User: The target is a YlxR domain-containing protein from Humidesulfovibrio mexicanus: MTTAELATGPVRMCCICRQRRAKAELLRHVRAATGEGFVPDPRGIMPGRGLYVCDQGECRERFLRYGDRRKKR

The starting binder is an antibody Fv: VH: QVQLVQSGAEVKKPGSSVKVSCKASGYTFTTSMYNWVRQAPGQGLEWMGWIIPFIGVPYYNPKFKGRVTITADKSTSTAYMELSSLRSEDTAVYYCARVRFNSHSVYWGQGTTVTVSS VL: DIVMTQSPDSLAVSLGERATINCRSSQSVLYSDGNNALEWYQQKPGQPPKLLIYKASSRASGVPDRFSGSGSGTDFTLTISSLQAEDVAVYYCFHDYSKPYTFGGGTKVEIK

Backbone model:
Amino acid sequence: MTTAELATGPVRMCCICRQRRAKAELLRHVRAATGEGFVPDPRGIMPGRGLYVCDQGECRERFLRYGDRRKKR
Amino acid sequence: QVQLVQSGAEVKKPGSSVKVSCKASGYTFTTSMYNWVRQAPGQGLEWMGWIIPFIGVPYYNPKFKGRVTITADKSTSTAYMELSSLRSEDTAVYYCARVRFNSHSVYWGQGTTVTVSS
Amino acid sequence: DIVMTQSPDSLAVSLGERATINCRSSQSVLYSDGNNALEWYQQKPGQPPKLLIYKASSRASGVPDRFSGSGSGTDFTLTISSLQAEDVAVYYCFHDYSKPYTFGGGTKVEIK
């Protein structure tokens, strides 16, 4: 995506590395309806508090481990 | 500019497989959701599944369980859908549809006609 | 699976007249925050679908004002307030509330 689009779009913070990025570069997650772990919300439409994660591999992996702790039963 | 370009039309025999490609440009490939939707002649739209290359794990409509494989290749910015054990009922136009994260814009490929005949 | 049932299957409307298309879902697609996971698509012959309405009532970018969506929960309506020649198409409702995602069967709109 172009720099111009980043400048005109909404911005959010990655919950792992805490860097601010265009919202369109971040995958939103919400707590699963069961209360166990998180589910991706790529459309940004699911209710509840959203956690945004950037596309850096370390951030993705750290976020998965956070979610997996709640599912390991 | 956002573009999705799909591979060309295919004619296949029953029992074989087809793999349709969907090359994306315009936005970063990994920050979109890619859906596969098919439409048999004179029929409605049918959702087959999706992949989010960011996660790398696809989701399939259970109706196609065991026959559909959806993948993504980050190095070529291309999503793929492979359908195996083809039957005449699989004759359809196959579309990829791209949704940028947190967006209400949906971009469609031009469609790929797959014809399954003896 | 949530079944999306559209009515009518086809509809003939005079130019400039109102067209009304209904969609019923077998289960509610209403989220707790008041948003409906309901979309309307337009498909003209030989073309891929085009998003018209999202969240049941919000027009997508570039969609003319004559298209409007309404309803909530299980009952939804797409209205074309003044049918134009270029509106001849098949219209589909769609939900992404829960997997698998499903489309309605479609409503063909023609000029009377």

Where do they meet?

Advisor: Mainly at target Lys23 to Leu27, the loop around Pro42 and Arg43, and a patch including Asp55 and Arg60. Binder residues are labelled heavy or light, and numbering is sequential along each chain. Every structure and binding effect here is computed rather than measured.

User: Does heavy p.Phe54Met help or hurt?

Advisor: It is predicted to help. In CDR-H2, phenylalanine rests against target Leu27, Val53, Cys54, Asp55 and Arg60. Methionine gives up Val53 but adds a backbone hydrogen bond to Arg60, while heavy Ile52 reaches target Pro40. A flexible side chain may fit more easily here. This variant becomes the parent sequence.

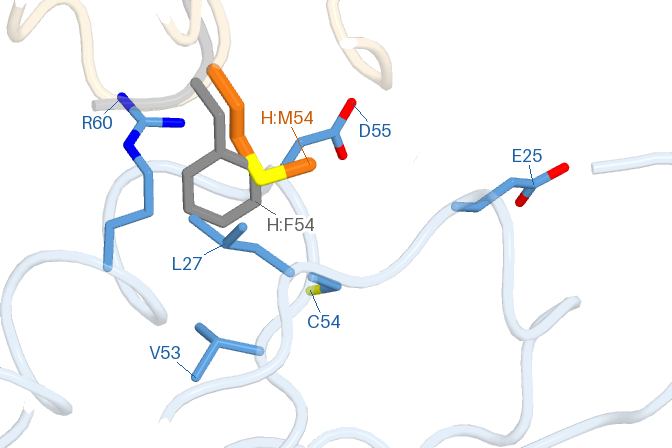
Heavy p.Phe54Met, old side chain gray and new orange, with target Leu27, Asp55 and Arg60 in blue. These views use one predicted model apiece and draw its polar contacts as dashes; the text counts only contacts that most of the models share.

User: Is the light p.Asp33Asn variant a weaker or stronger partner?

Advisor: Neither, the predictions suggest. This CDR-L1 position keeps touching target Pro47, and both it and light Asn35 gain hydrogen bonds to the target's Ile45 backbone. Lost heavy-chain contacts with target Arg43 and Leu27 may offset that. The parent sequence stays.

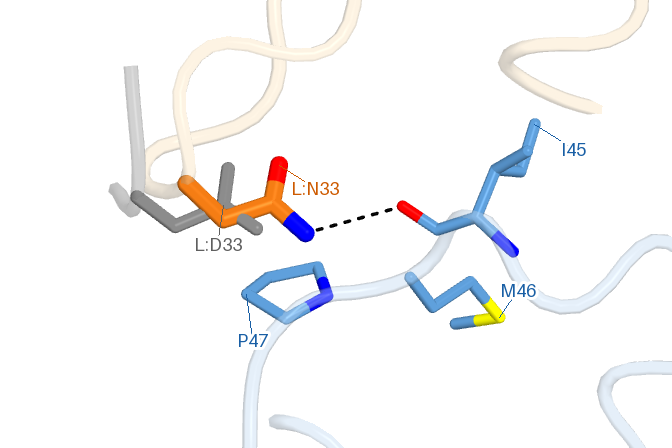
Light p.Asp33Asn beside target Ile45, Met46 and Pro47.

User: Explain what heavy p.Phe101Asp does to binding.

Advisor: It greatly impairs predicted binding. The CDR-H3 ring lies against target Ala24, Leu26, Leu27 and Pro42, whereas aspartate reaches only Pro42. Heavy Asn102 also loses its hydrogen bonds to the backbone of target Lys23 and Leu26. A short, charged group probably suits this nonpolar patch poorly, and phenylalanine stays.

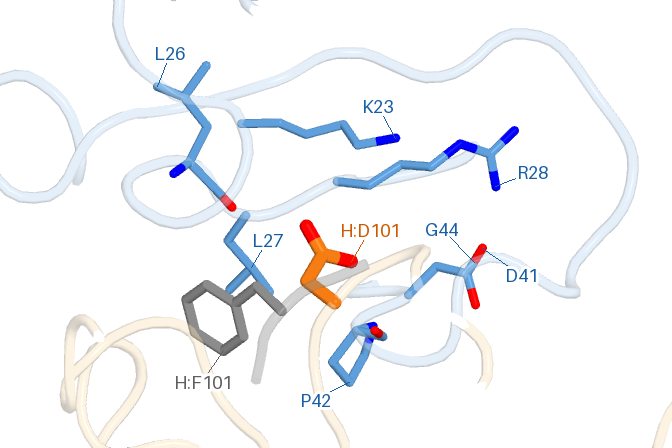
Heavy p.Phe101Asp among target Leu26, Leu27 and Pro42.

User: Does binding survive heavy p.Ile55Ala with light p.Tyr31Phe, p.Glu39Ile and p.Asp96Leu intact?

Advisor: No, it is expected to weaken sharply, and the variant is dropped. In the parent sequence, heavy Ile55 touches target Leu27 and Pro40, light Tyr31 covers target Ile45 to Pro47, and both acids form salt bridges with target Arg43. Leaving that arginine without either charge partner may be costly, but the variant has no reliable placement to show it.

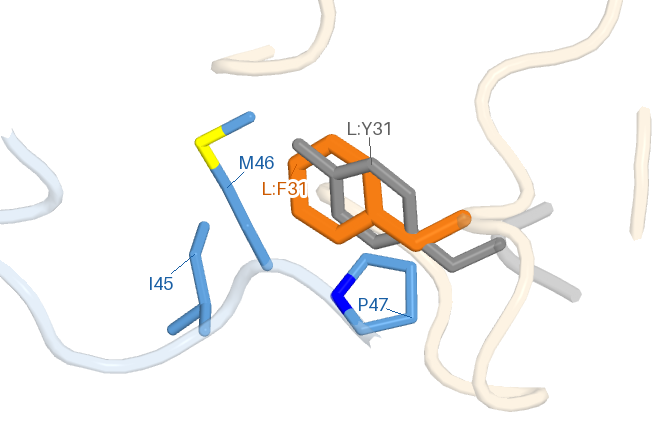
Light p.Tyr31Phe laid onto the earlier pose, with target Ile45, Met46 and Pro47.

User: Up, down, or flat: binding after heavy p.Ile52Gly and p.Phe101Leu with light p.Tyr31Thr and p.Asp33Thr?

Advisor: Far down, as modelled, so none is kept. The two original heavy residues share target Leu27 and Pro42, and the two light residues share target Pro47. Smaller side chains plausibly strip packing from both areas, though the new arrangement is uncertain.

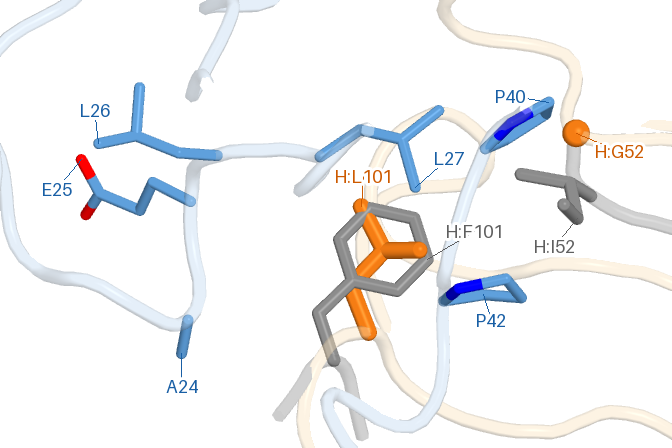
Heavy p.Phe101Leu and p.Ile52Gly near target Leu27, Pro40 and Pro42.

User: With heavy p.Met54Ser and p.Val99Glu plus light p.Ala37Trp and p.Glu39Asp, does the variant bind more tightly than the parent sequence?

Advisor: No; computed binding is much weaker, and the parent sequence stands. Serine may lose methionine's packing, and the shorter aspartate may strain the salt bridge to target Arg43. Heavy Val99 and light Ala37, which only graze target Arg43 and Ile45 respectively, gain charge or bulk. Without a dependable structure, the cause stays open.

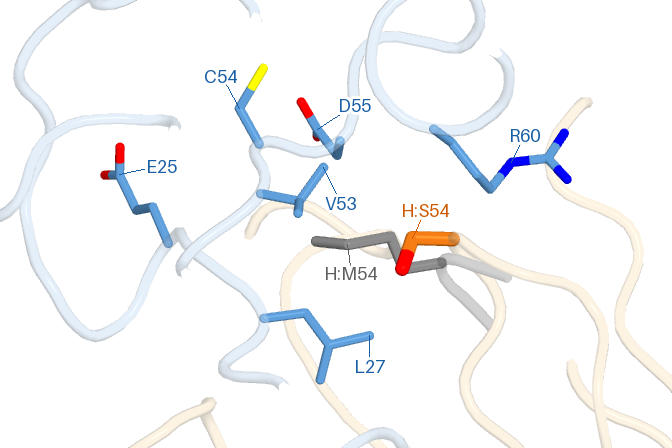
Heavy p.Met54Ser near target Leu27, Cys54, Asp55 and Arg60.

User: Do heavy p.Thr31Leu, p.Phe101Asp and p.Asn102Phe with light p.Tyr31Asp help or hurt?

Advisor: They hurt predicted binding badly and are discarded. Heavy Thr31 originally touches target Glu25. The other substitutions remove two packing rings and the amide that bonds to the backbone of target Lys23 and Leu26. The new contacts are unclear, but heavy p.Phe101Asp is already damaging alone.

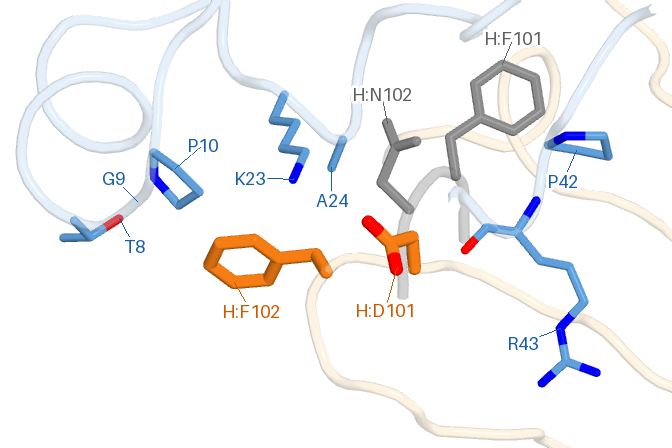
Heavy p.Asn102Phe and p.Phe101Asp laid onto the earlier pose, with target Lys23, Ala24 and Pro42.

User: Is the heavy p.Ile52Arg variant a weaker or stronger partner?

Advisor: Much weaker, by prediction. Isoleucine nestles against target Leu27, Pro40 and Pro42, a nonpolar surface that probably cannot accommodate a long, charged side chain. No trustworthy pose emerges, and isoleucine stays.

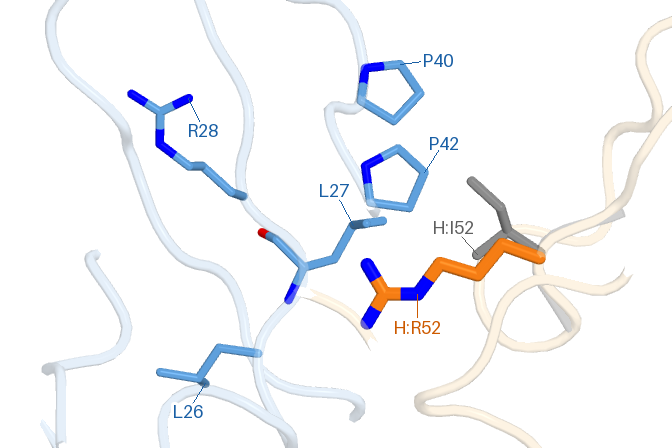
Heavy p.Ile52Arg laid onto the earlier pose, with target Leu27, Pro40 and Pro42.

User: Explain what light p.Ser32Phe does to binding.

Advisor: It leaves modelled binding about unchanged. Serine and phenylalanine both merely brush target Pro47, so the ring apparently finds little to cover. It is not adopted.

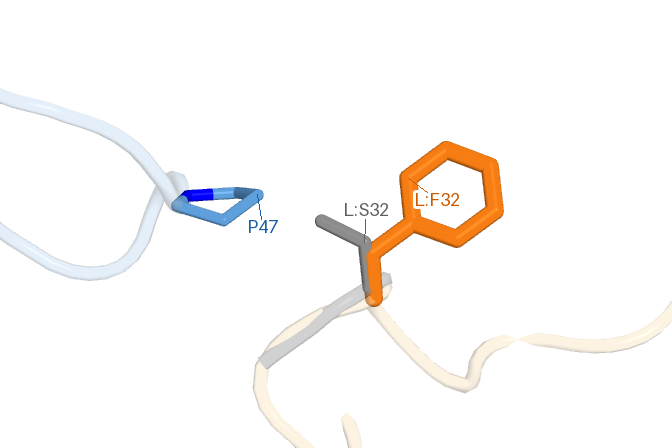
Light p.Ser32Phe beside target Pro47.

User: Does binding survive heavy p.Thr31Leu intact?

Advisor: Yes, essentially intact in the prediction. This CDR-H1 position keeps target Glu25 and adds Asp55. Heavy Tyr27 gains a hydrogen bond to the target's Ala24 backbone, while heavy Phe101 loses touch with that residue. The trade seems even, and the parent sequence stays.

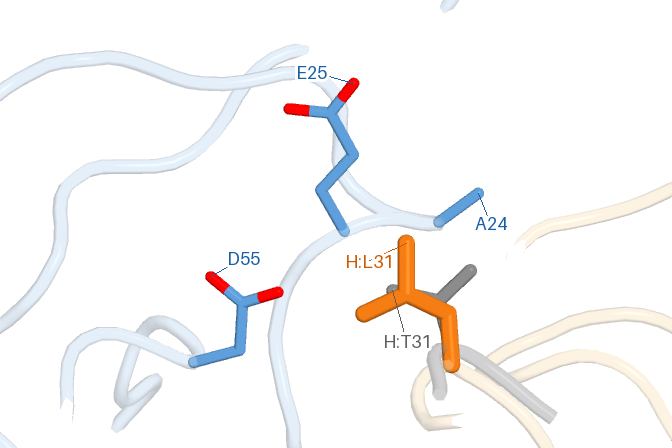
Heavy p.Thr31Leu near target Ala24, Glu25 and Asp55.

User: Up, down, or flat: binding after heavy p.Met54Arg?

Advisor: Flat, as computed. Arginine retains target Asp55 and loses Leu27, Cys54 and Arg60, but a new hydrogen bond to the target's Glu25 backbone may compensate. Methionine stays.

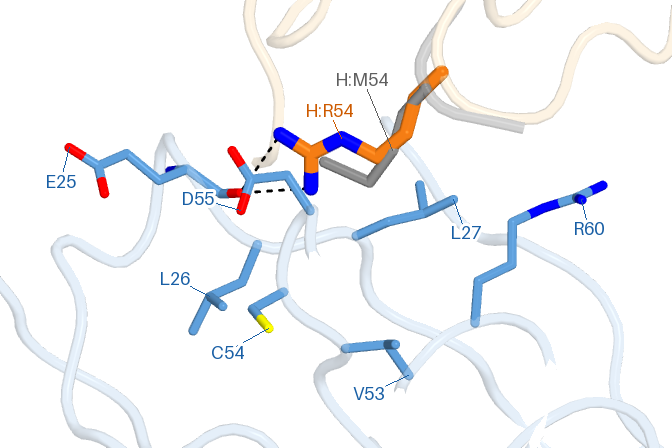
Heavy p.Met54Arg among target Glu25, Leu27, Asp55 and Arg60.

User: Does the heavy p.Ile52Phe variant bind more tightly than the parent sequence?

Advisor: No; predicted binding is far weaker, so it is set aside. Phenylalanine is nonpolar too, which suggests that shape matters against target Leu27, Pro40 and Pro42, although the ring cannot be placed reliably.

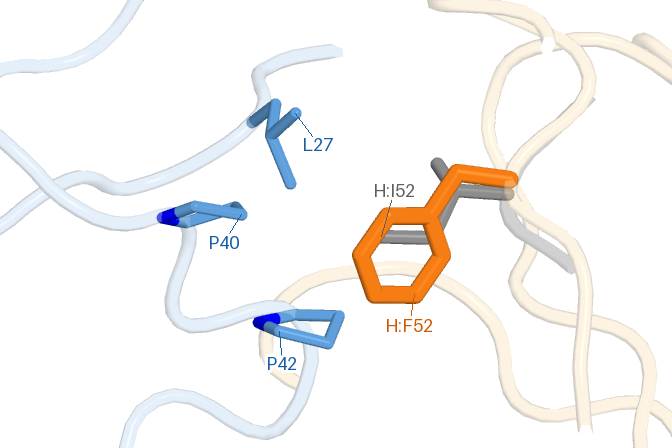
Heavy p.Ile52Phe beside target Leu27, Pro40 and Pro42.

User: Does heavy p.Ser103Lys help or hurt?

Advisor: Neither, in the model. The CDR-H3 serine skims target Arg43, while lysine leans on target Ala24. That contact apparently adds little, and lysine is not kept.

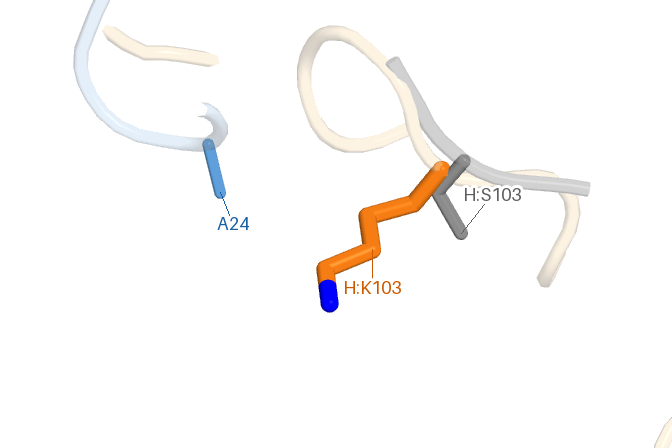
Heavy p.Ser103Lys beside target Ala24.

User: Is the heavy p.Thr31Ile variant a weaker or stronger partner?

Advisor: Apparently neither, going by the prediction. Both branched side chains sit against target Glu25, suggesting that threonine's hydroxyl matters little. The parent sequence is unchanged.

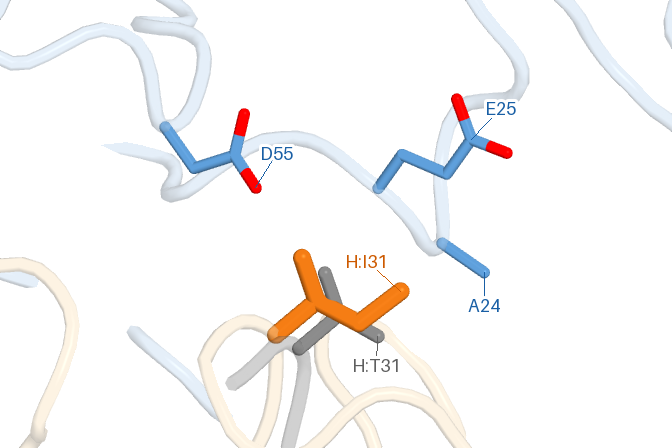
Heavy p.Thr31Ile near target Ala24, Glu25 and Asp55.

User: Explain what heavy p.Ser103Thr does to binding.

Advisor: It enhances predicted binding. Threonine grazes target Ala24 as well as the Arg43 that serine skims, but such faint contacts do not explain the gain. This variant becomes the parent sequence.

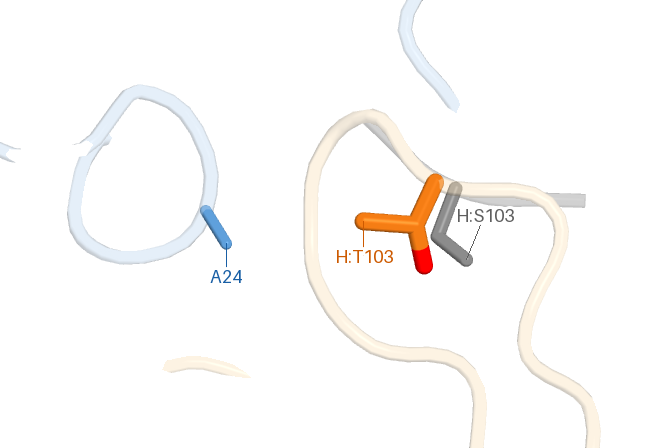
Heavy p.Ser103Thr beside target Ala24.

User: Does binding survive heavy p.Ile52Trp intact?

Advisor: No, computed binding weakens greatly, and the pose is uncertain. Like arginine and phenylalanine, tryptophan is larger than isoleucine and may crowd target Leu27, Pro40 and Pro42. Isoleucine remains.

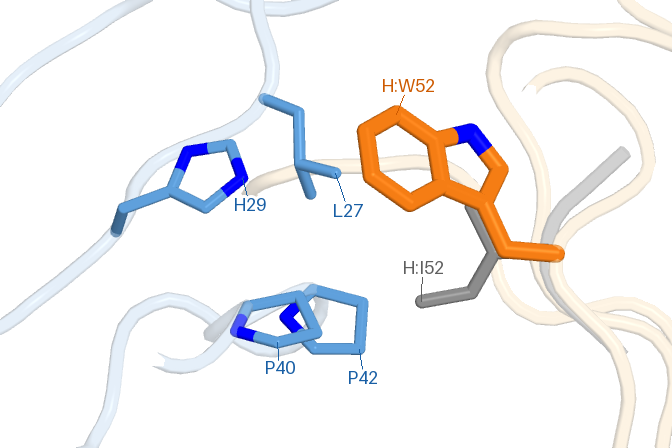
Heavy p.Ile52Trp near target Leu27, His29, Pro40 and Pro42.

User: Up, down, or flat: binding after heavy p.Thr31Phe and p.Arg100Phe with light p.Asp33Asn and p.Asp96Leu?

Advisor: Up, by prediction, and all four are carried forward. Heavy Phe31 adds target Asp55 to Glu25. Heavy Phe100 finds a nonpolar partner in target Leu6, whereas arginine hardly reaches target Ala24 and Pro42. Light Asn33 again bonds to the target's Ile45 backbone. Light Leu96 gives up a salt bridge to target Arg43 but still lies against it and Ile45.

Elsewhere, heavy Tyr27, Val99 and Ser105 gain contacts with target Thr3, Arg43 and Met1 respectively, while heavy Thr30 loses its hydrogen bond to target Asp55 and heavy Met54 leaves target Leu27. Broader packing may explain the gain, but no single substitution can be credited.

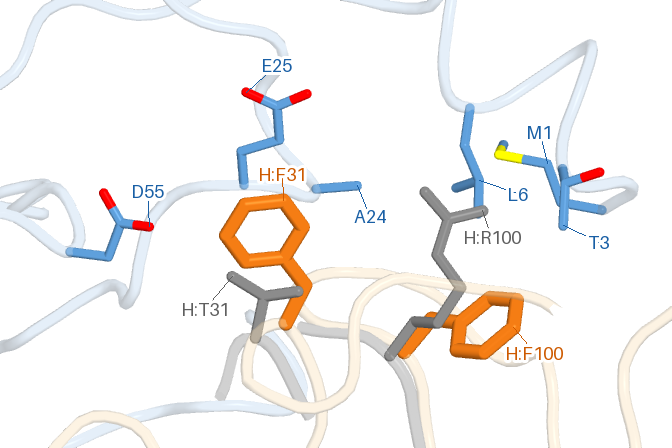
Heavy p.Thr31Phe and p.Arg100Phe with target Leu6, Glu25 and Asp55.

User: Which design is best overall?

Advisor: That last variant: VH: QVQLVQSGAEVKKPGSSVKVSCKASGYTFTFSMYNWVRQAPGQGLEWMGWIIPMIGVPYYNPKFKGRVTITADKSTSTAYMELSSLRSEDTAVYYCARVFFNTHSVYWGQGTTVTVSS VL: DIVMTQSPDSLAVSLGERATINCRSSQSVLYSNGNNALEWYQQKPGQPPKLLIYKASSRASGVPDRFSGSGSGTDFTLTISSLQAEDVAVYYCFHLYSKPYTFGGGTKVEIK

It carries heavy p.Thr31Phe, p.Phe54Met, p.Arg100Phe and p.Ser103Thr with light p.Asp33Asn and p.Asp96Leu. It is predicted to bind far better than the start, with a confidently modelled interface.

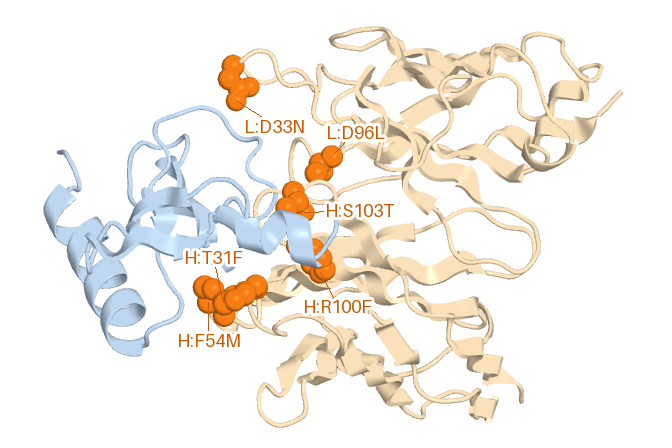
The final complex, target pale blue and binder pale orange, with side chains that differ from the start as orange spheres.

User: What does this target want from a binder?

Advisor: The predictions favor a nonpolar core over target Leu27 and Pro42, with compact isoleucine at heavy 52 and an aromatic ring at heavy 101. Alongside, the best design keeps heavy Asn102 bonded to the target backbone, light Tyr31 over target Ile45 to Pro47, and light Glu39 paired with target Arg43, although none of these is changed alone. The second acid, at light 96, can give way to leucine in at least one combination.

Methionine at heavy 54 and threonine at heavy 103 are favored, while heavy 31 and light 32 tolerate larger nonpolar side chains. The predictions argue against enlarging heavy 52 or putting aspartate at heavy 101 and, less certainly, against removing both acids around target Arg43.